Client: My target is a structural protein from the Bacillus cereus group, or possibly one domain of it: TDIWLSFSELNSSPGLEAENEGKTTNVMYQVDIWSMAPIKTQLKSAVQAAMKKLSFQRLSTYPDYEMDTKIYRYGFRFVTEIIN

My starting nanobody, numbered sequentially along the chain, is: QVQLQESGGGLVQAGGSLRLSCAVSGSSIFILRTDWYRQAPGKQRELVASLRINGRAKYADSVKGRFTITRDNAKNTVYLQMNSLKPEDTAVYYCHADALDLDADVDLRDYWGQGTQVTVSS

How does it sit?

Consultant: All structures and binding outcomes here are computed predictions, not measurements. In CDR1, the binder's Phe30 lies against target Leu5, Phe7 and Val31, and Leu32 against helical Ala50, Met51 and Leu54. CDR2 covers target Phe7, Tyr29, Leu54 and Phe56. In CDR3, Leu100 and Val106 rest on helical residues, while Leu102 meets the target's Trp4 and Leu5.

Client: What happens with leucine 32 to phenylalanine and leucine 102 to serine?

Consultant: Predicted affinity decreases sharply, and no reliable pose emerges. Phenylalanine may crowd the target helix, while serine offers little nonpolar surface to target Trp4 and Leu5. The start remains the running best.

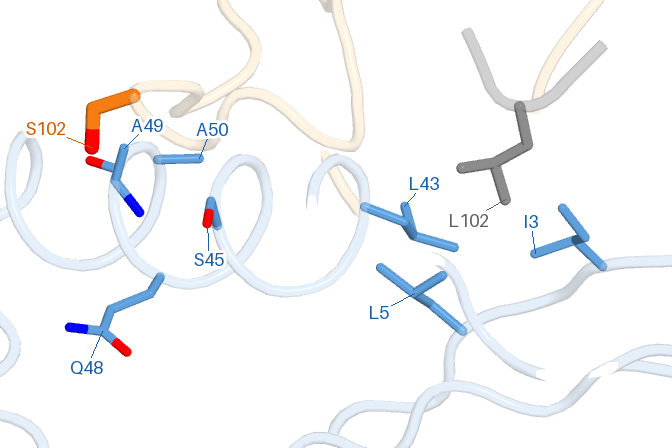
Leucine 102 to serine, overlaid on the earlier pose near target Ile3, Leu5 and Leu43, with the old side chain gray, the new orange and target residues blue. Only one of the repeated predictions is pictured each time, with dashes for its possible hydrogen bonds; only those that persist from model to model count as bonds in the text.

Client: And phenylalanine 30 to tryptophan with aspartate 98 to glutamate?

Consultant: This mutant is a better predicted binder. The larger ring keeps target Leu5 and Val31, leaves Phe7, and reaches Val47 and Met51. In CDR3, Asp98 has no stable partner, whereas the longer Glu98 forms a salt bridge with target Lys53. Either gain could matter, and both enter the running best.

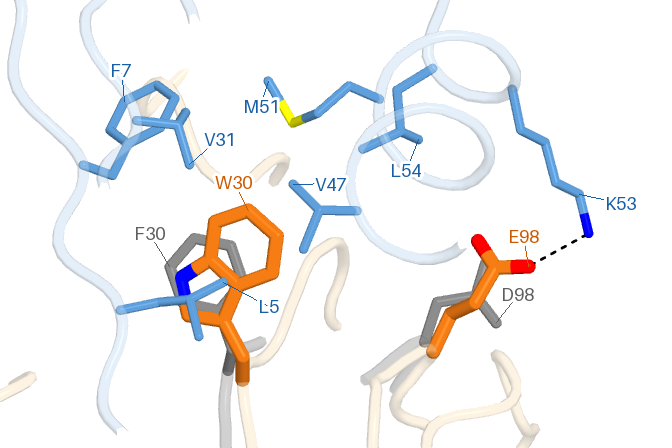
Phenylalanine 30 to tryptophan and aspartate 98 to glutamate, with target Leu5, Val47, Met51 and Lys53.

Client: From there, asparagine 54 to arginine and leucine 102 to threonine?

Consultant: That is a much poorer predicted binder, with no dependable placement. Asn54 nestles among target Phe7, Tyr29 and Phe56, where arginine may be too long. Threonine could also weaken the packing on target Leu5.

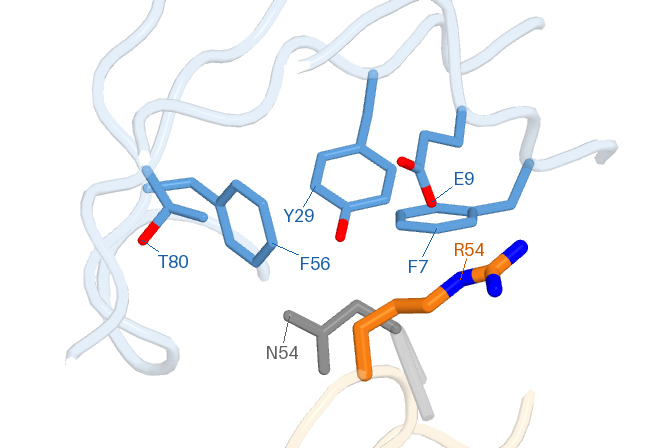
Asparagine 54 to arginine, beside target Phe7, Tyr29 and Phe56.

Client: What about leucine 32 to isoleucine with leucine 100 to alanine?

Consultant: Predicted affinity decreases greatly. Ile32 still touches target Ala50 and Leu54, but Ala100 loses Ala46 and Val47, and the binder's Trp30 trades Val31 for Ala50. The shortened side chain at 100 is the likelier cause, though it is not tested alone.

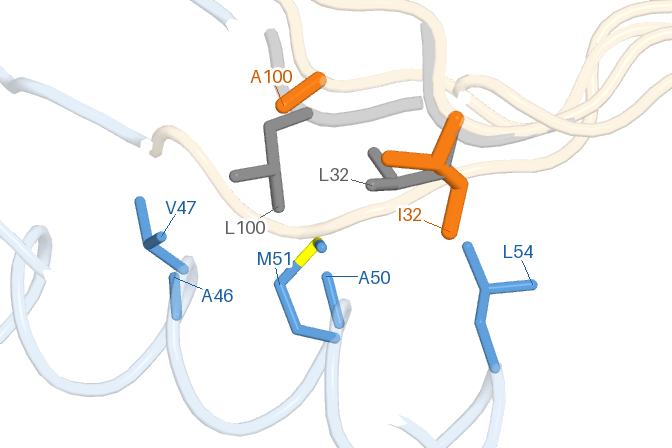
Leucine 32 to isoleucine and leucine 100 to alanine, with target Ala46, Val47, Ala50 and Leu54.

Client: Asparagine 54 to aspartate, together with aspartate 103 to leucine?

Consultant: Predicted affinity increases. Similar in size to asparagine, Asp54 stays against target Phe7, Tyr29 and Phe56, though the hydrogen bond to Tyr29 goes. Position 103 only grazes the target, at Thr1 before and Ile3 now. Elsewhere, the binder's Arg56 gains a hydrogen bond to Thr80 and Leu102 regains Trp4, so the benefit may be indirect. This mutant becomes the running best.

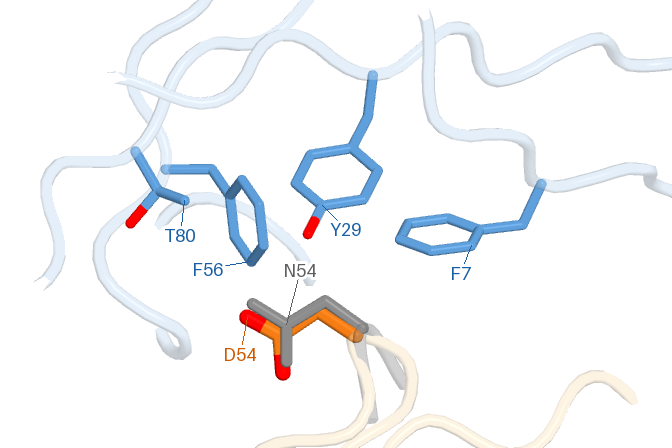
Asparagine 54 to aspartate, among target Phe7, Tyr29, Phe56 and Thr80.

Client: How about alanine 104 to glycine and valine 106 to proline?

Consultant: The result is a far poorer predicted binder whose pose is uncertain. Ala104 has no lasting contact, but Val106 leans on target Leu43. Glycine loosens a backbone and proline restricts it, so CDR3 may change shape.

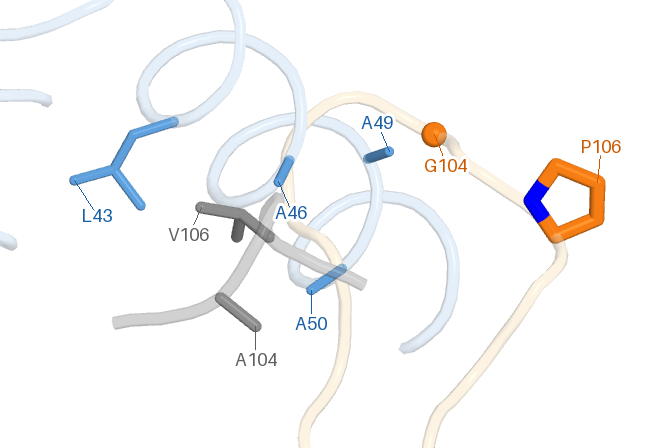
Alanine 104 to glycine and valine 106 to proline, overlaid on the earlier pose near target Leu43 and Ala46.

Client: And valine 106 to proline with arginine 109 to glutamate?

Consultant: Predicted affinity decreases steeply, without a trustworthy pose. Arg109 has no regular target partner, so suspicion falls on the shared proline opposite target Leu43, although the charge reversal could contribute.

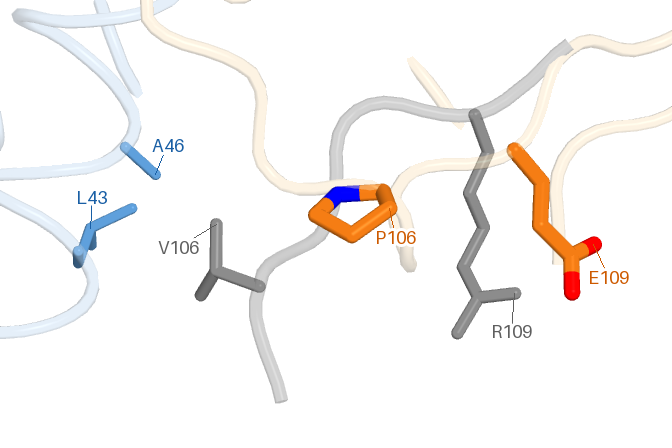
Valine 106 to proline and arginine 109 to glutamate, overlaid on the earlier pose near target Leu43 and Ala46.

Client: In CDR2, arginine 52 to aspartate and isoleucine 53 to alanine?

Consultant: This pair makes a much poorer predicted binder, with no clear docking position. Arg52 lies along target Leu54 and hydrogen-bonds to its backbone, which a short acidic side chain is unlikely to reproduce. Alanine probably also gives up Ile53's packing on target Phe7.

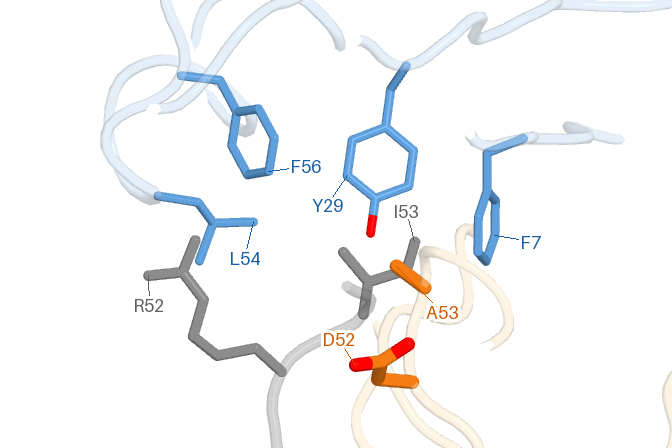
Arginine 52 to aspartate and isoleucine 53 to alanine, with target Phe7, Leu54 and Phe56.

Client: What of isoleucine 53 to histidine with leucine 108 to phenylalanine?

Consultant: There is a large decrease in predicted affinity, and the pose is unresolved. Histidine may be too polar to replace isoleucine against target Phe7. Leu108 in CDR3 only brushes target Lys53, but a bulkier ring might disturb the loop.

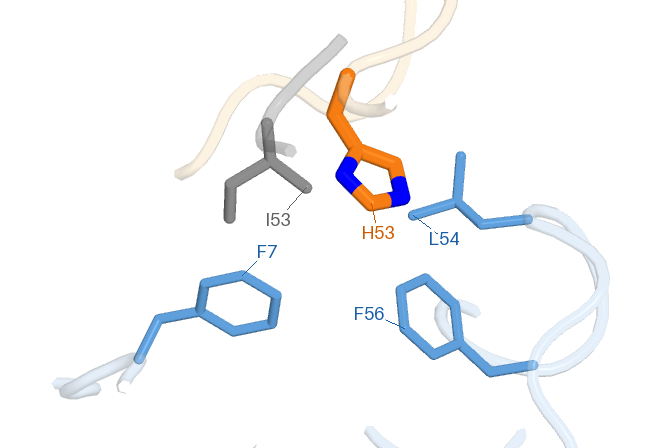
Isoleucine 53 to histidine, near target Phe7, Leu54 and Phe56.

Client: Arginine 56 to lysine and leucine 102 to serine?

Consultant: It is a far poorer predicted binder, and the pose moves. Lys56 keeps the charge but loses arginine's hydrogen bond to target Thr80 and its packing on Ile82. Ser102 lets go of Trp4 and Leu5. Charge alone may not suffice at 56, though the serine could explain the shift.

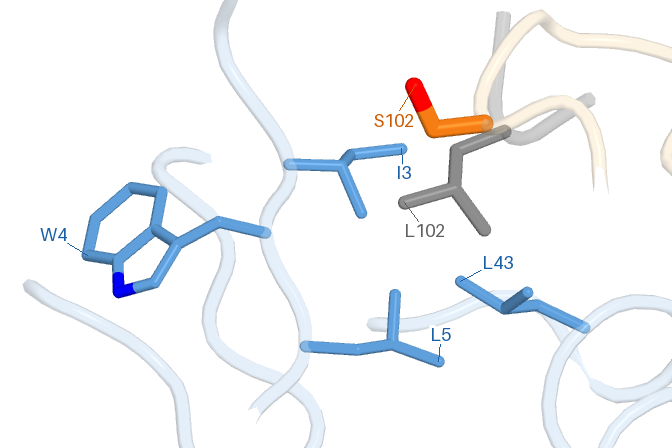
Leucine 102 to serine, facing target Ile3, Trp4, Leu5 and Leu43.

Client: Suppose we take leucine 32 to arginine and leucine 102 to asparagine?

Consultant: Predicted affinity decreases heavily, and no convincing complex forms. Both leucines cover nonpolar target surface, at Ala50 and Leu54 and at Trp4 and Leu5 respectively. Burying charged or polar groups there is probably costly.

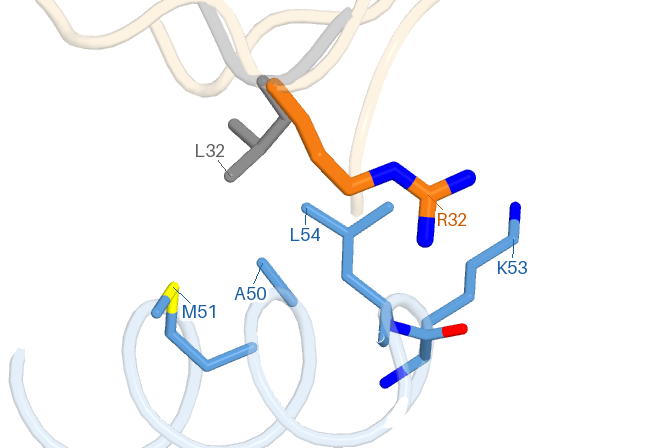
Leucine 32 to arginine, overlaid on the earlier pose near target Ala50, Met51 and Leu54.

Client: Leucine 100 to isoleucine with leucine 103 to methionine?

Consultant: Predicted affinity is essentially unchanged. Ile100 keeps target Ala46 but loses Val47, and Met103 skims Ile3 as leucine does. The binder's Leu102 picks up Leu43 and Val106 picks up Gln42, perhaps compensating. These hydrophobic swaps seem tolerated, but the running best stays as it is.

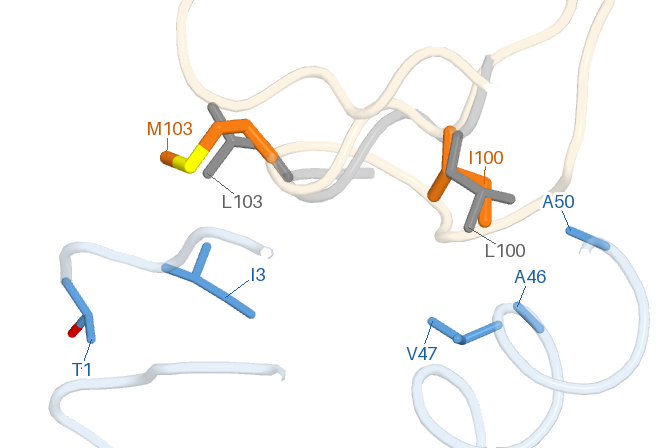
Leucine 100 to isoleucine and leucine 103 to methionine, with target Ile3, Ala46 and Val47.

Client: And leucine 32 to lysine with leucine 102 to proline?

Consultant: A much poorer predicted binder results, lacking a credible pose. Lysine would bring charge to the nonpolar patch at target Ala50 and Leu54, while proline may bend CDR3 away from Trp4 and Leu5.

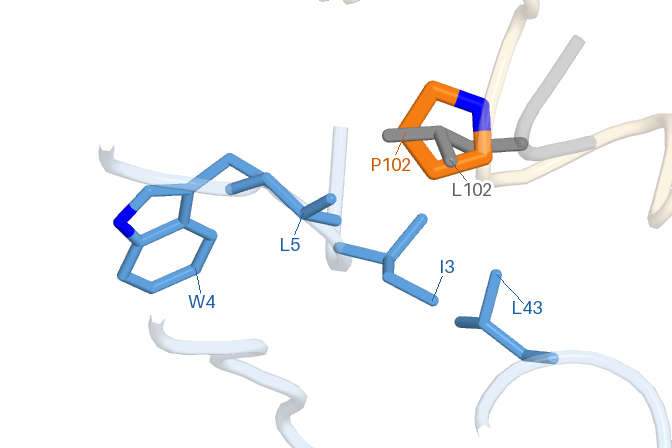
Leucine 102 to proline, overlaid on the earlier pose near target Trp4, Leu5 and Leu43.

Client: What about tryptophan 30 to arginine and leucine 100 to threonine?

Consultant: Predicted affinity decreases drastically, leaving the placement in doubt. In the running best, Trp30 spans target Leu5, Phe7, Val31, Val47 and Met51, a greasy pocket that probably disfavors arginine. Threonine also offers Ala46 and Val47 less nonpolar surface than leucine does.

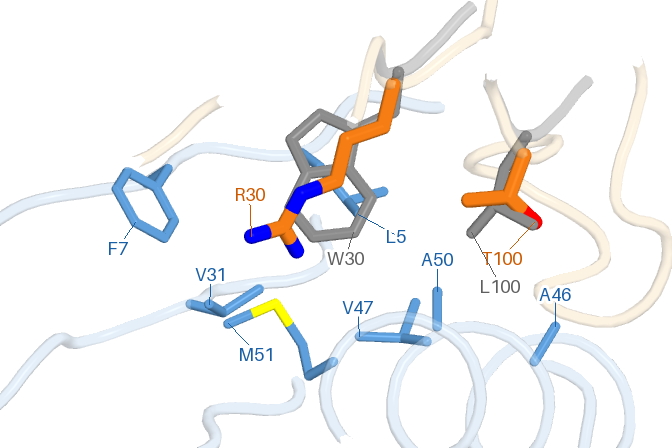
Tryptophan 30 to arginine and leucine 100 to threonine, overlaid on the earlier pose near target Leu5, Phe7, Val47 and Met51.

Client: Arginine 56 to leucine and glutamate 98 to glycine?

Consultant: This mutant is a far poorer predicted binder, and its pose is unreliable. Leucine's side chain cannot hydrogen-bond to target Thr80, and glycine cannot form the salt bridge to Lys53. Either loss might be responsible.

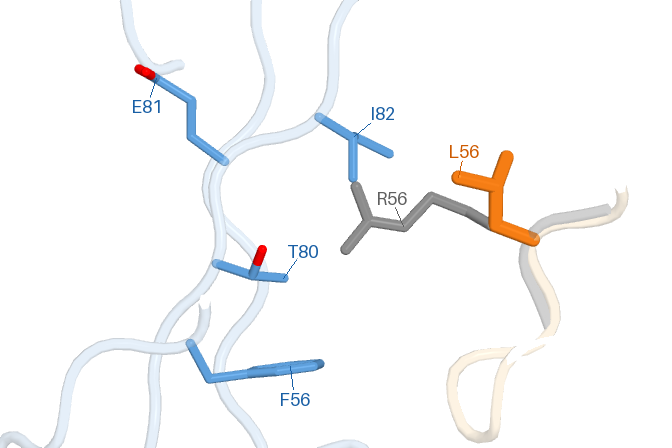
Arginine 56 to leucine, overlaid on the earlier pose near target Thr80, Glu81 and Ile82.

Client: And leucine 32 to phenylalanine with arginine 52 to tryptophan?

Consultant: Predicted affinity decreases markedly, with no well-defined pose. Both original residues touch target Leu54, so two large rings may crowd it, and Arg52's hydrogen bond to its backbone probably disappears.

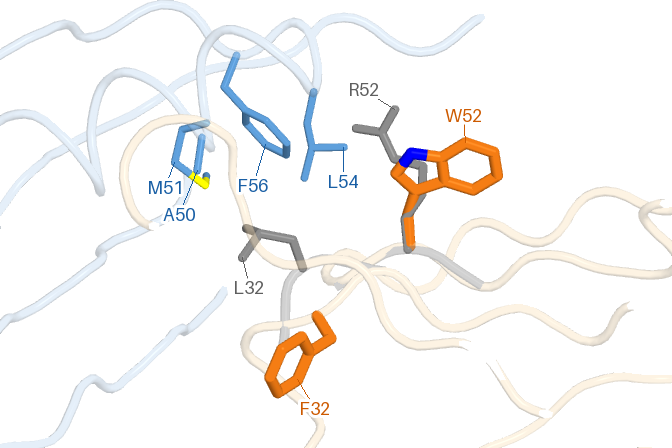
Leucine 32 to phenylalanine and arginine 52 to tryptophan, overlaid on the earlier pose near target Ala50, Leu54 and Phe56.

Client: Which design comes out best overall?

Consultant: The one carrying Trp30, Asp54, Glu98 and Leu103. It is a far better predicted binder than the start, with moderate confidence in its modelled interface. Its sequence is: QVQLQESGGGLVQAGGSLRLSCAVSGSSIWILRTDWYRQAPGKQRELVASLRIDGRAKYADSVKGRFTITRDNAKNTVYLQMNSLKPEDTAVYYCHAEALDLLADVDLRDYWGQGTQVTVSS

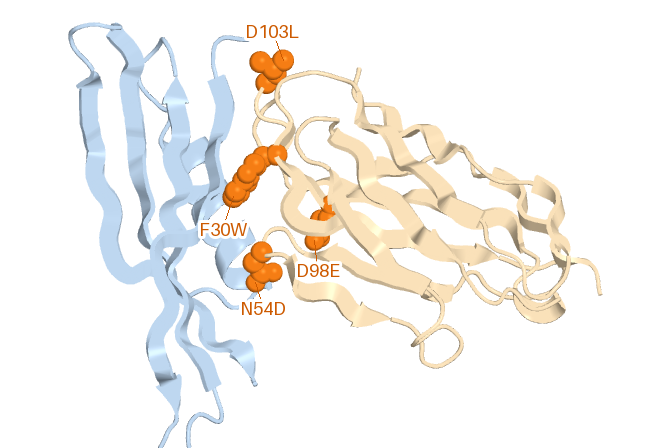
The final complex, with the target pale blue, the binder pale orange and side chains that differ from the start as orange spheres.

Client: So what does this target want from a binder?

Consultant: The predictions favor a hydrophobic center with polar contacts around it, though paired mutations leave each position's role an inference. The center takes a large aromatic at binder position 30, bridging the target's strands and helix. Aliphatic side chains surround it: leucine at 32 on target Ala50 and Leu54, isoleucine at 53 on Phe7, leucine or isoleucine at 100 on Ala46, leucine at 102 on Trp4 and Leu5, and valine at 106 on Leu43.

Around that, they favor the binder's Arg52 at the backbone of target Leu54, Arg56 at Thr80, Glu98 at Lys53, and a compact residue such as Asp54 among the target's aromatics. They argue against charged or polar substitutions in the center, shrinking 53, 100 or 102, adding bulk at 32 or 52, and proline at 102 or 106.